Tuning a nanobody against a mussel beta-barrel protein

The target was the THAP4-like heme-binding beta-barrel domain-containing protein from Mytilus galloprovincialis.

Target sequence: MSQLGKRMHELIKPLSWLLGKWRGEVGKGKYPTITDFNYVEELEFIHVGQPNIQFSAYSWHPETNKPMHREVGFIRRKADCDQIAFIIAQNLGICEIEEGTFTESEIKVESQSLGRLTFGSDPATKKV

Starting nanobody, numbered sequentially rather than by an antibody scheme: QVQLVESGGGLVQPGGSLRLSCAASGSIALFYLIGWYRQAPGEQRESVASMIMGEPPKYADSVKGRFTISRDNAKNTVALQMNSLKPEDTAVYYCHALRVRYFRPTDYWGQGTQVTVSS

The two are predicted to dock like this:
Amino acid sequence: MSQLGKRMHELIKPLSWLLGKWRGEVGKGKYPTITDFNYVEELEFIHVGQPNIQFSAYSWHPETNKPMHREVGFIRRKADCDQIAFIIAQNLGICEIEEGTFTESEIKVESQSLGRLTFGSDPATKKV
Amino acid sequence: QVQLVESGGGLVQPGGSLRLSCAASGSIALFYLIGWYRQAPGEQRESVASMIMGEPPKYADSVKGRFTISRDNAKNTVALQMNSLKPEDTAVYYCHALRVRYFRPTDYWGQGTQVTVSS
């Protein structure tokens, strides 16, 4: 965000703590497992003055930098309450709507609906 | 809210086979890790088999060569093929999935399916 002159829309101002880039490493589950997991995640949240936030969420292997999960989408907020929604495109041919709530420091969302590519789930020869 | 439902458990004689299936209400493609755990009465829950996205499956030493985990993206299921079953494989088997969002892992568990290996 090299230009800070853009005015944030008042509707999304309570989410201003999200803006920018976030990077971190997450690993290890709570239960005994034969497979530990480790991954790096980078999030980016930007606005252009509209009543929404554009985002990306990318993950990769921390040692090899192999790309893993990749998402892009938009965040929308309902006026005058704590309701929030994510509209997401996934690199695996899935789109998703998540809905939930937010606070000054936390977002809690759950999947509400999924769309899948029809040709990604069926053999192509069966559709003729 | 992701739901996982196991099926395919039952009673089988030693040396027999069973195939467990786990159906998910969401997309299994969104999980970073999916697998199977088991718990015998009075024991701690233990990992049996697991798959991390993009990696080969891993197995507990006690089941290597006998059990095979697989996924079917078209049916949105994960399966555990269990061959050469032994009495010590008797347990409740649980499907497990892990999704990670915004630096937070979330575990999902099925309700379990009983496998009993008895002569």

None of these nanobodies was made or assayed, so every structure and outcome is a prediction.

The first variant combined V100Y and R101M in CDR3, and the modelled interface deteriorated. The nanobody's Val100 had rested against target Tyr39, while its Arg101 had formed salt bridges with target Glu71 and Glu98. The variant could not be placed reliably on the target. Losing a positive charge beside the glutamates or crowding Tyr39 could each have contributed.

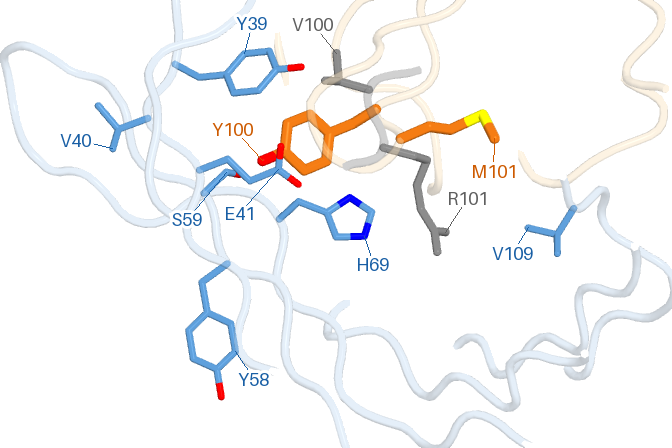
V100Y and R101M near target Tyr39, Glu41 and His69, with old side chains in gray, new ones in orange and target residues in blue. Only one of the repeated predictions is pictured each time, with dashes for its possible hydrogen bonds; a bond that most other predictions lack is treated as absent in the text.

With Y102N and F103H, also in CDR3, the modelled interface deteriorated sharply. Both original residues had hydrogen bonded through their backbones to target Glu41. The nanobody's Tyr102 had lain against target Leu43 and Phe86, and its Phe103 had covered a strand surface including target Trp22, Gly24 and Val26. Smaller, more polar replacements probably suited this largely hydrophobic area poorly, though no dependable structure emerged.

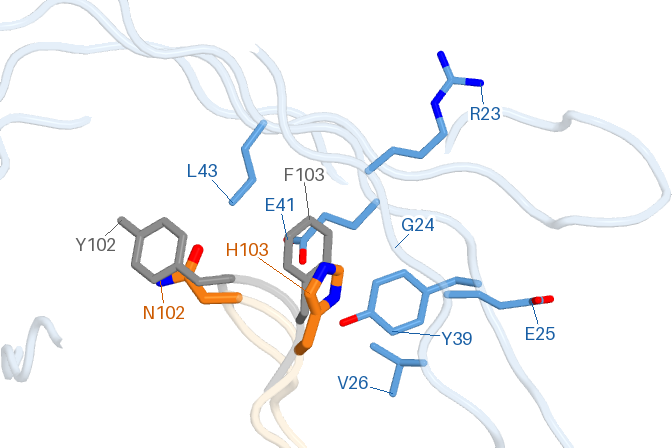
Y102N and F103H, shown with target Gly24, Val26, Glu41 and Leu43.

Y102N on its own made the modelled interface deteriorate relative to the starting nanobody. Its binding geometry was uncertain, but asparagine has no ring to lay against target Leu43 and Phe86. The tyrosine therefore seemed to matter in its own right.

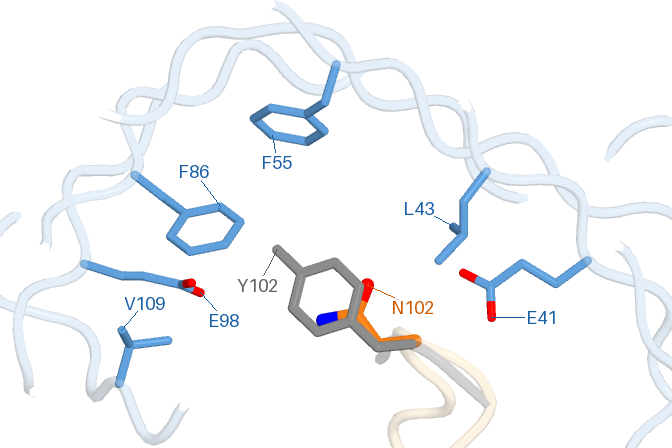
Y102N among target Glu41, Leu43, Phe55 and Phe86.

Next came Y32K in CDR1, which improved the modelled interface greatly and became the current lead. Like the tyrosine, the lysine touched target Tyr39, Met68 and His69 and hydrogen bonded to Ser59, but it added a hydrogen bond to His69. Its long, flexible chain plausibly preserved the packing while placing its amine among polar partners. The gain came despite the loss of a salt bridge from nanobody Arg99 to target Glu98 and the backbone bond from nanobody Tyr102 to target Glu41.

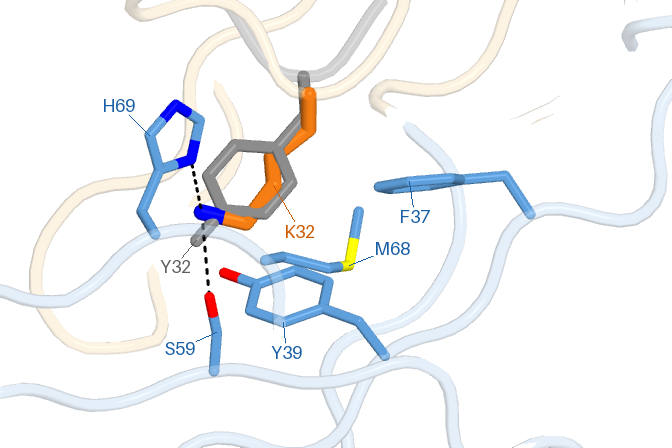
Y32K beside target Tyr39, Ser59, Met68 and His69.

Pairing K32F in CDR1 with F103D in CDR3 caused a large deterioration in the modelled interface, and no trustworthy arrangement was found. Phenylalanine could not supply the lysine's hydrogen bonds to target Ser59 and His69, while aspartate put a charge where a ring had covered target Trp22 and Val26. Either could have been costly.

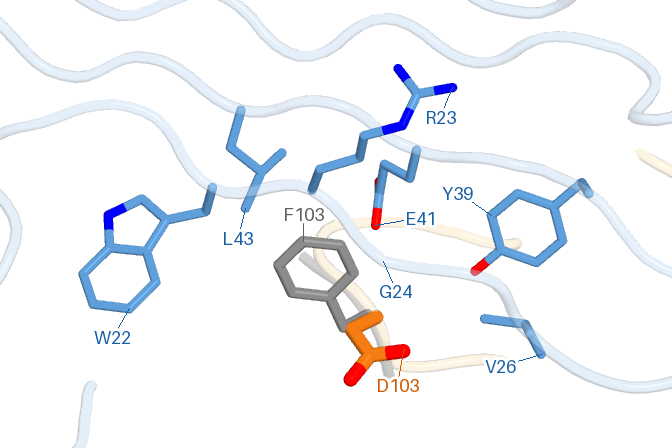
F103D with target Trp22, Gly24, Val26 and Glu41.

L33S in CDR1 and V100W in CDR3 were tried together, and the modelled interface deteriorated. The nanobody's Leu33 had touched target Thr33, whereas serine found no lasting partner. Tryptophan kept the valine's contacts with target Val26 and Tyr39, reached Gly27 and Phe37, and made a backbone hydrogen bond to Tyr39. Elsewhere, nanobody Tyr37 and Ser50 lost their hydrogen bonds to target Pro32 and Thr35, so a looser hold on that loop may have outweighed the extra packing.

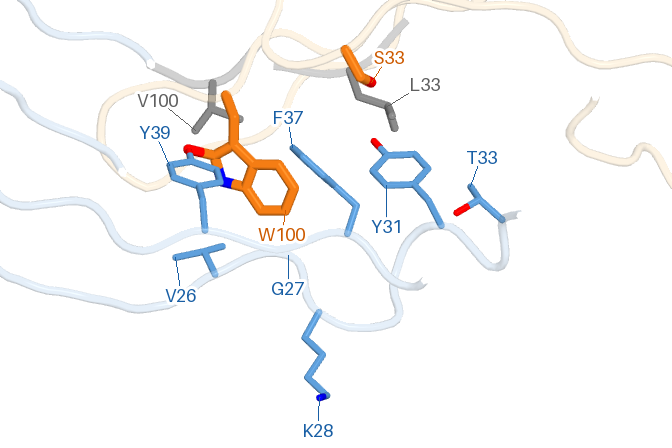
L33S and V100W near target Val26, Thr33, Phe37 and Tyr39.

A variant carrying Y102L, F103Y and D107E, all in CDR3, saw its modelled interface deteriorate severely. In the current lead, Tyr102 had hydrogen bonded to target Glu98, Phe103 had covered the patch around target Trp22, and Asp107 had bonded to the backbone of target Lys30. The replacements were fairly conservative, yet the complex could not be modelled with confidence, leaving the cause unresolved.

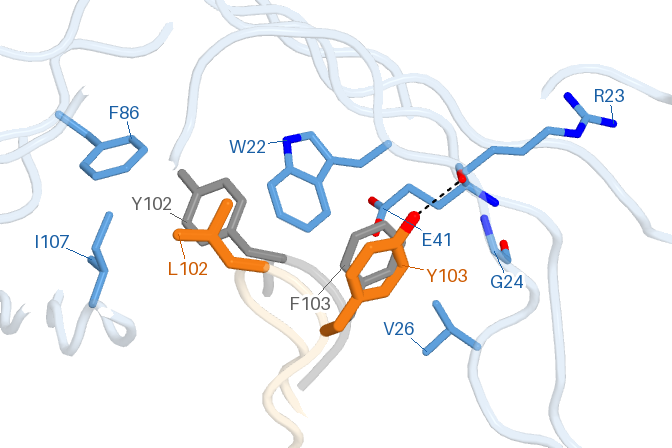
Y102L and F103Y alongside target Trp22, Val26, Glu41 and Phe86.

When S50T in CDR2 joined Y102G and R104Y in CDR3, the modelled interface deteriorated markedly. The nanobody's Ser50 had hydrogen bonded to target Thr35, and its Arg104 had paired with target Glu106. The new contacts were uncertain, but glycine removed the ring that had met target Leu43 and Phe86, and tyrosine could not replace the arginine's charge.

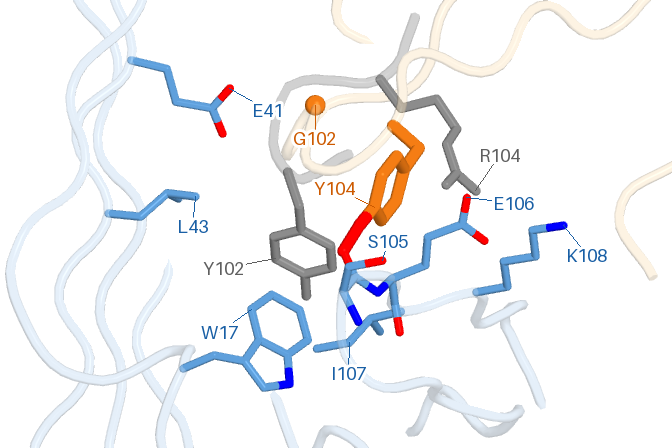
Y102G and R104Y with target Glu41, Leu43, Glu106 and Ile107.

K32Y, M53E and P105K changed CDR1, CDR2 and CDR3 respectively, and the modelled interface deteriorated steeply. The restored tyrosine touched target Phe37 and Met68 but lacked the earlier lysine's hydrogen bonds. Glutamate gave up the methionine's packing against target Met68 and His69. The nanobody's Lys105 kept the proline's contact with target Val26 and gained hydrogen bonds to the target backbone and a salt bridge to Asp36, apparently too little to compensate.

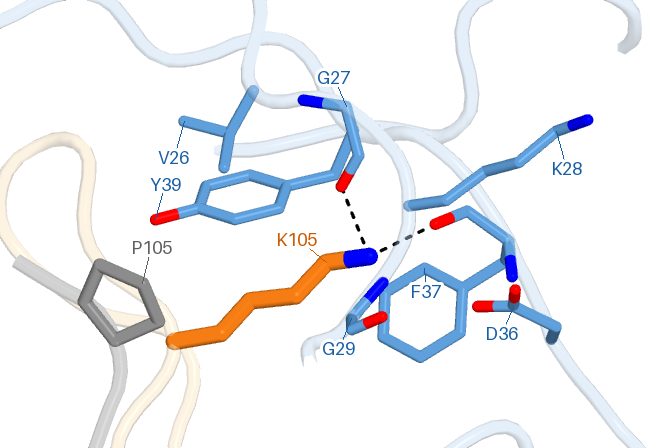
P105K beside target Val26, Gly27, Asp36 and Phe37.

The single CDR3 mutation R101K led the modelled interface to deteriorate. Lysine retained the arginine's salt bridges to target Glu71 and Glu98, and neighboring nanobody residues regained bonds to target Glu98 and Glu41. Although nanobody Tyr37 stopped packing against target Pro32, the contacts offered no clear explanation.

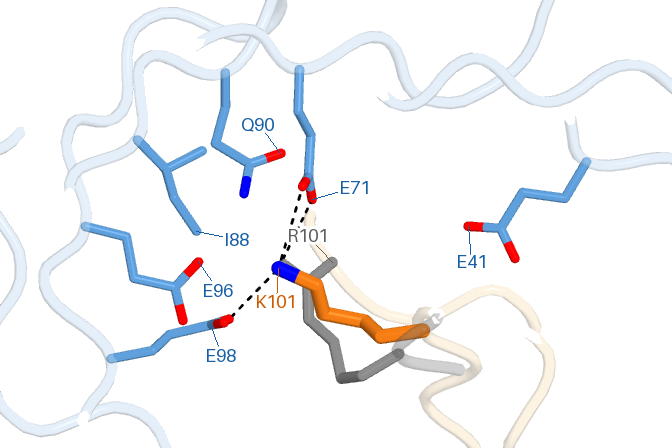
R101K among target Glu71, Glu96 and Glu98.

Combining F31R in CDR1, S50T in CDR2 and Y102G in CDR3 made the modelled interface deteriorate greatly, with no reliable placement of the nanobody. Its Phe31 had only grazed target His69, while Ser50 had bonded to target Thr35 and Tyr102 had nestled against target Leu43 and Phe86. Losing the tyrosine was a likely contributor, given Y102N, but Y102G was never separated from S50T.

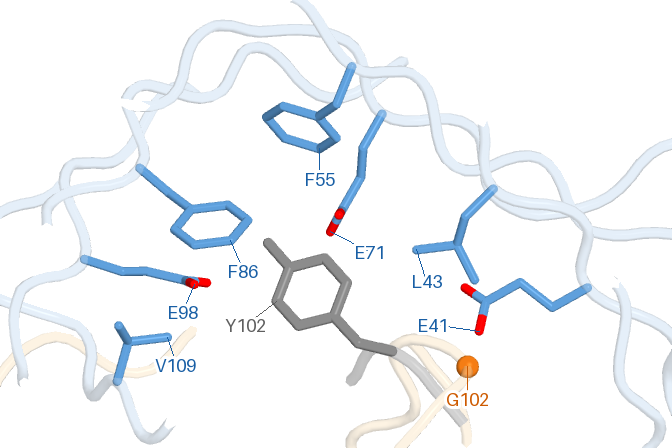
Y102G with target Leu43, Phe86, Glu98 and Val109.

R104D, alone in CDR3, brought a sharp deterioration in the modelled interface. Arginine had formed a salt bridge with target Glu106, whereas aspartate made no persistent contact and was probably repelled by that glutamate. The effects reached CDR1, where nanobody Ala29 and Lys32 lost their hydrogen bonds to target His69.

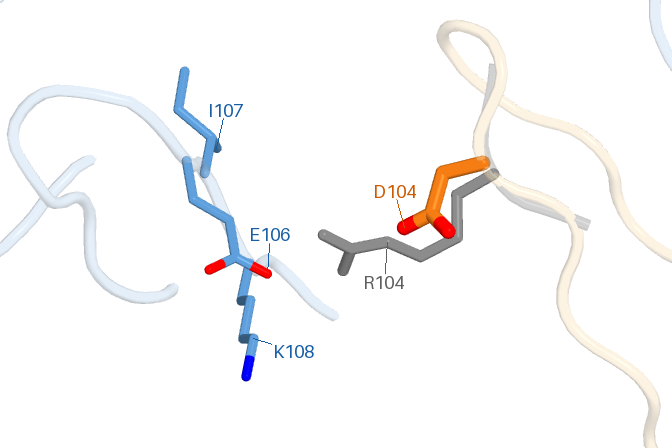
R104D next to target Glu106, Ile107 and Lys108.

With V100A and R101K together in CDR3, the modelled interface improved, and both joined Y32K in the current lead. Alanine kept the valine's contact with target Tyr39 but let go of Val26. Lysine held the salt bridges to target Glu71 and Glu98, added Glu96, and made a backbone hydrogen bond to Tyr39. Because R101K alone had been unfavorable, the smaller neighbor may have let the loop settle where lysine fitted better. V100A was not tried by itself.

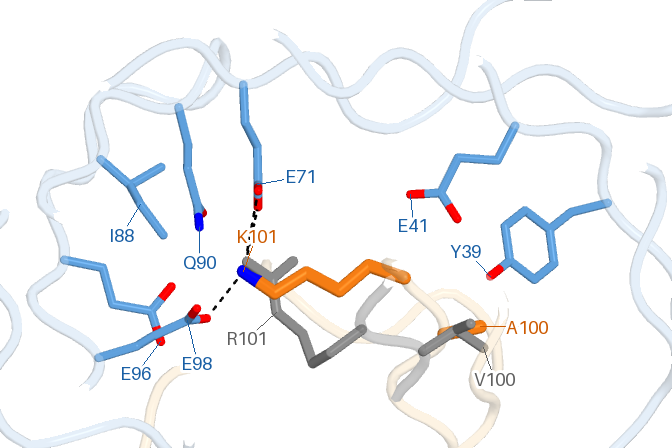
V100A and R101K near target Tyr39, Glu71, Glu96 and Glu98.

A29L, E55L and P105L put a leucine in each of CDR1, CDR2 and CDR3; the modelled interface improved, making this the current lead. The nanobody's Leu29 kept the backbone bond to target His69 and reached Leu92 and Ile94. Its Leu55 settled against target His61, which glutamate had only brushed, and its Leu105 added target Phe37 to the proline's contact with Val26. Broader hydrophobic contact was a plausible cause, though no single leucine could be credited.

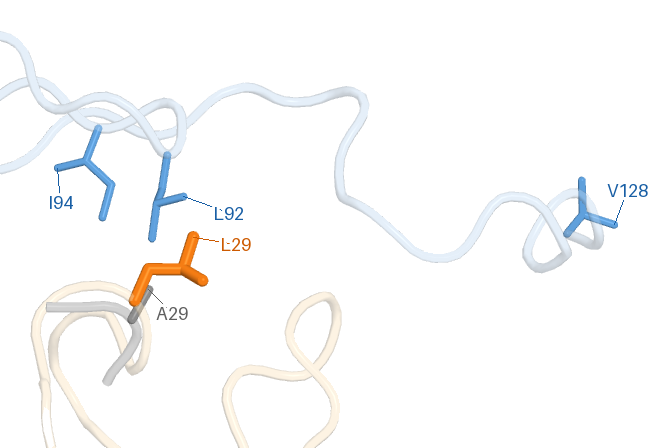
A29L beside target Leu92, Ile94 and Val128.

After M53L and G54D in CDR2 and Y102R in CDR3, the modelled interface deteriorated substantially. Leucine still touched target His69 but lost the methionine's contact with Met68 and its backbone bond to His61. Aspartate lost the glycine's backbone bond to target Lys66. Arginine formed salt bridges with target Glu71 and Glu98 but gave up the tyrosine's packing against Phe55 and Ala57. The new charge pairs seemingly could not offset these losses.

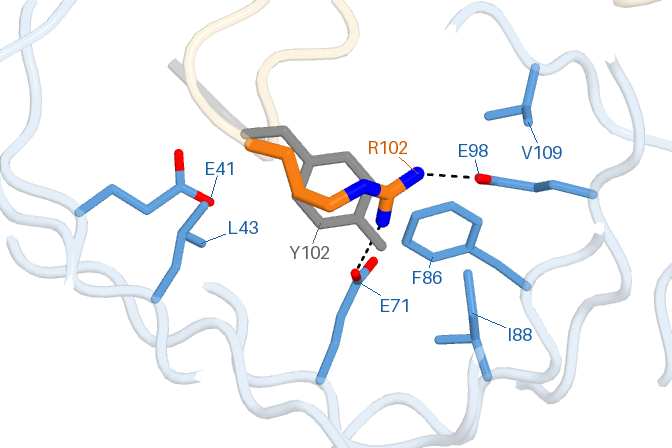
Y102R among target Leu43, Glu71, Phe86 and Glu98.

The best design overall carried A29L, Y32K, E55L, V100A, R101K and P105L. Its modelled interface was predicted with confidence and was greatly improved over the start.

Final sequence: QVQLVESGGGLVQPGGSLRLSCAASGSILLFKLIGWYRQAPGEQRESVASMIMGLPPKYADSVKGRFTISRDNAKNTVALQMNSLKPEDTAVYYCHALRAKYFRLTDYWGQGTQVTVSS

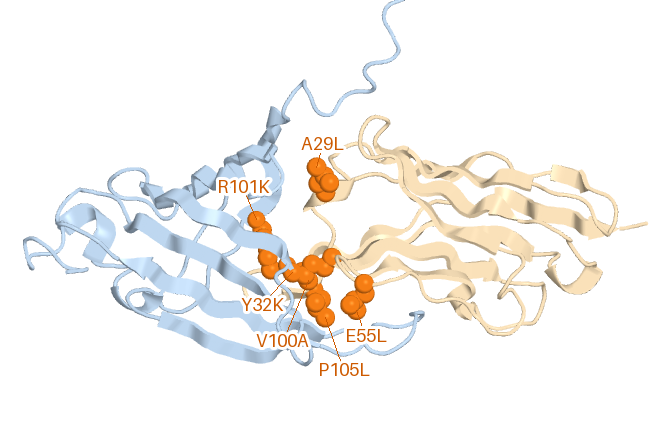
The whole final complex, with the target in pale blue, the nanobody in pale orange and side chains that differ from the start as orange spheres.

Against this target, the predictions favored a CDR3 that hydrogen bonded through its backbone to target Tyr39 and Glu41 and matched the chemistry around them. That meant aromatic Tyr102 and Phe103 on the nanobody for the largely hydrophobic strand surfaces, and positive side chains at 99 and 101 for target Glu71, Glu96 and Glu98. Lysine at nanobody position 101 was favored only alongside a small alanine at 100, and arginine was much preferred to aspartate at 104.

The predictions also favored lysine at nanobody position 32, the clearest single gain, where it could both pack and hydrogen bond near target His69. Leucines at 29, 55 and 105 helped as a group, with nanobody Met53 and Gly54 retained in CDR2. They disfavored every variant that replaced the nanobody's Tyr102, Phe103 or Lys32, put a bulky ring at 100, or removed the positive charge at 101 or 104, although most of those variants carried other mutations too.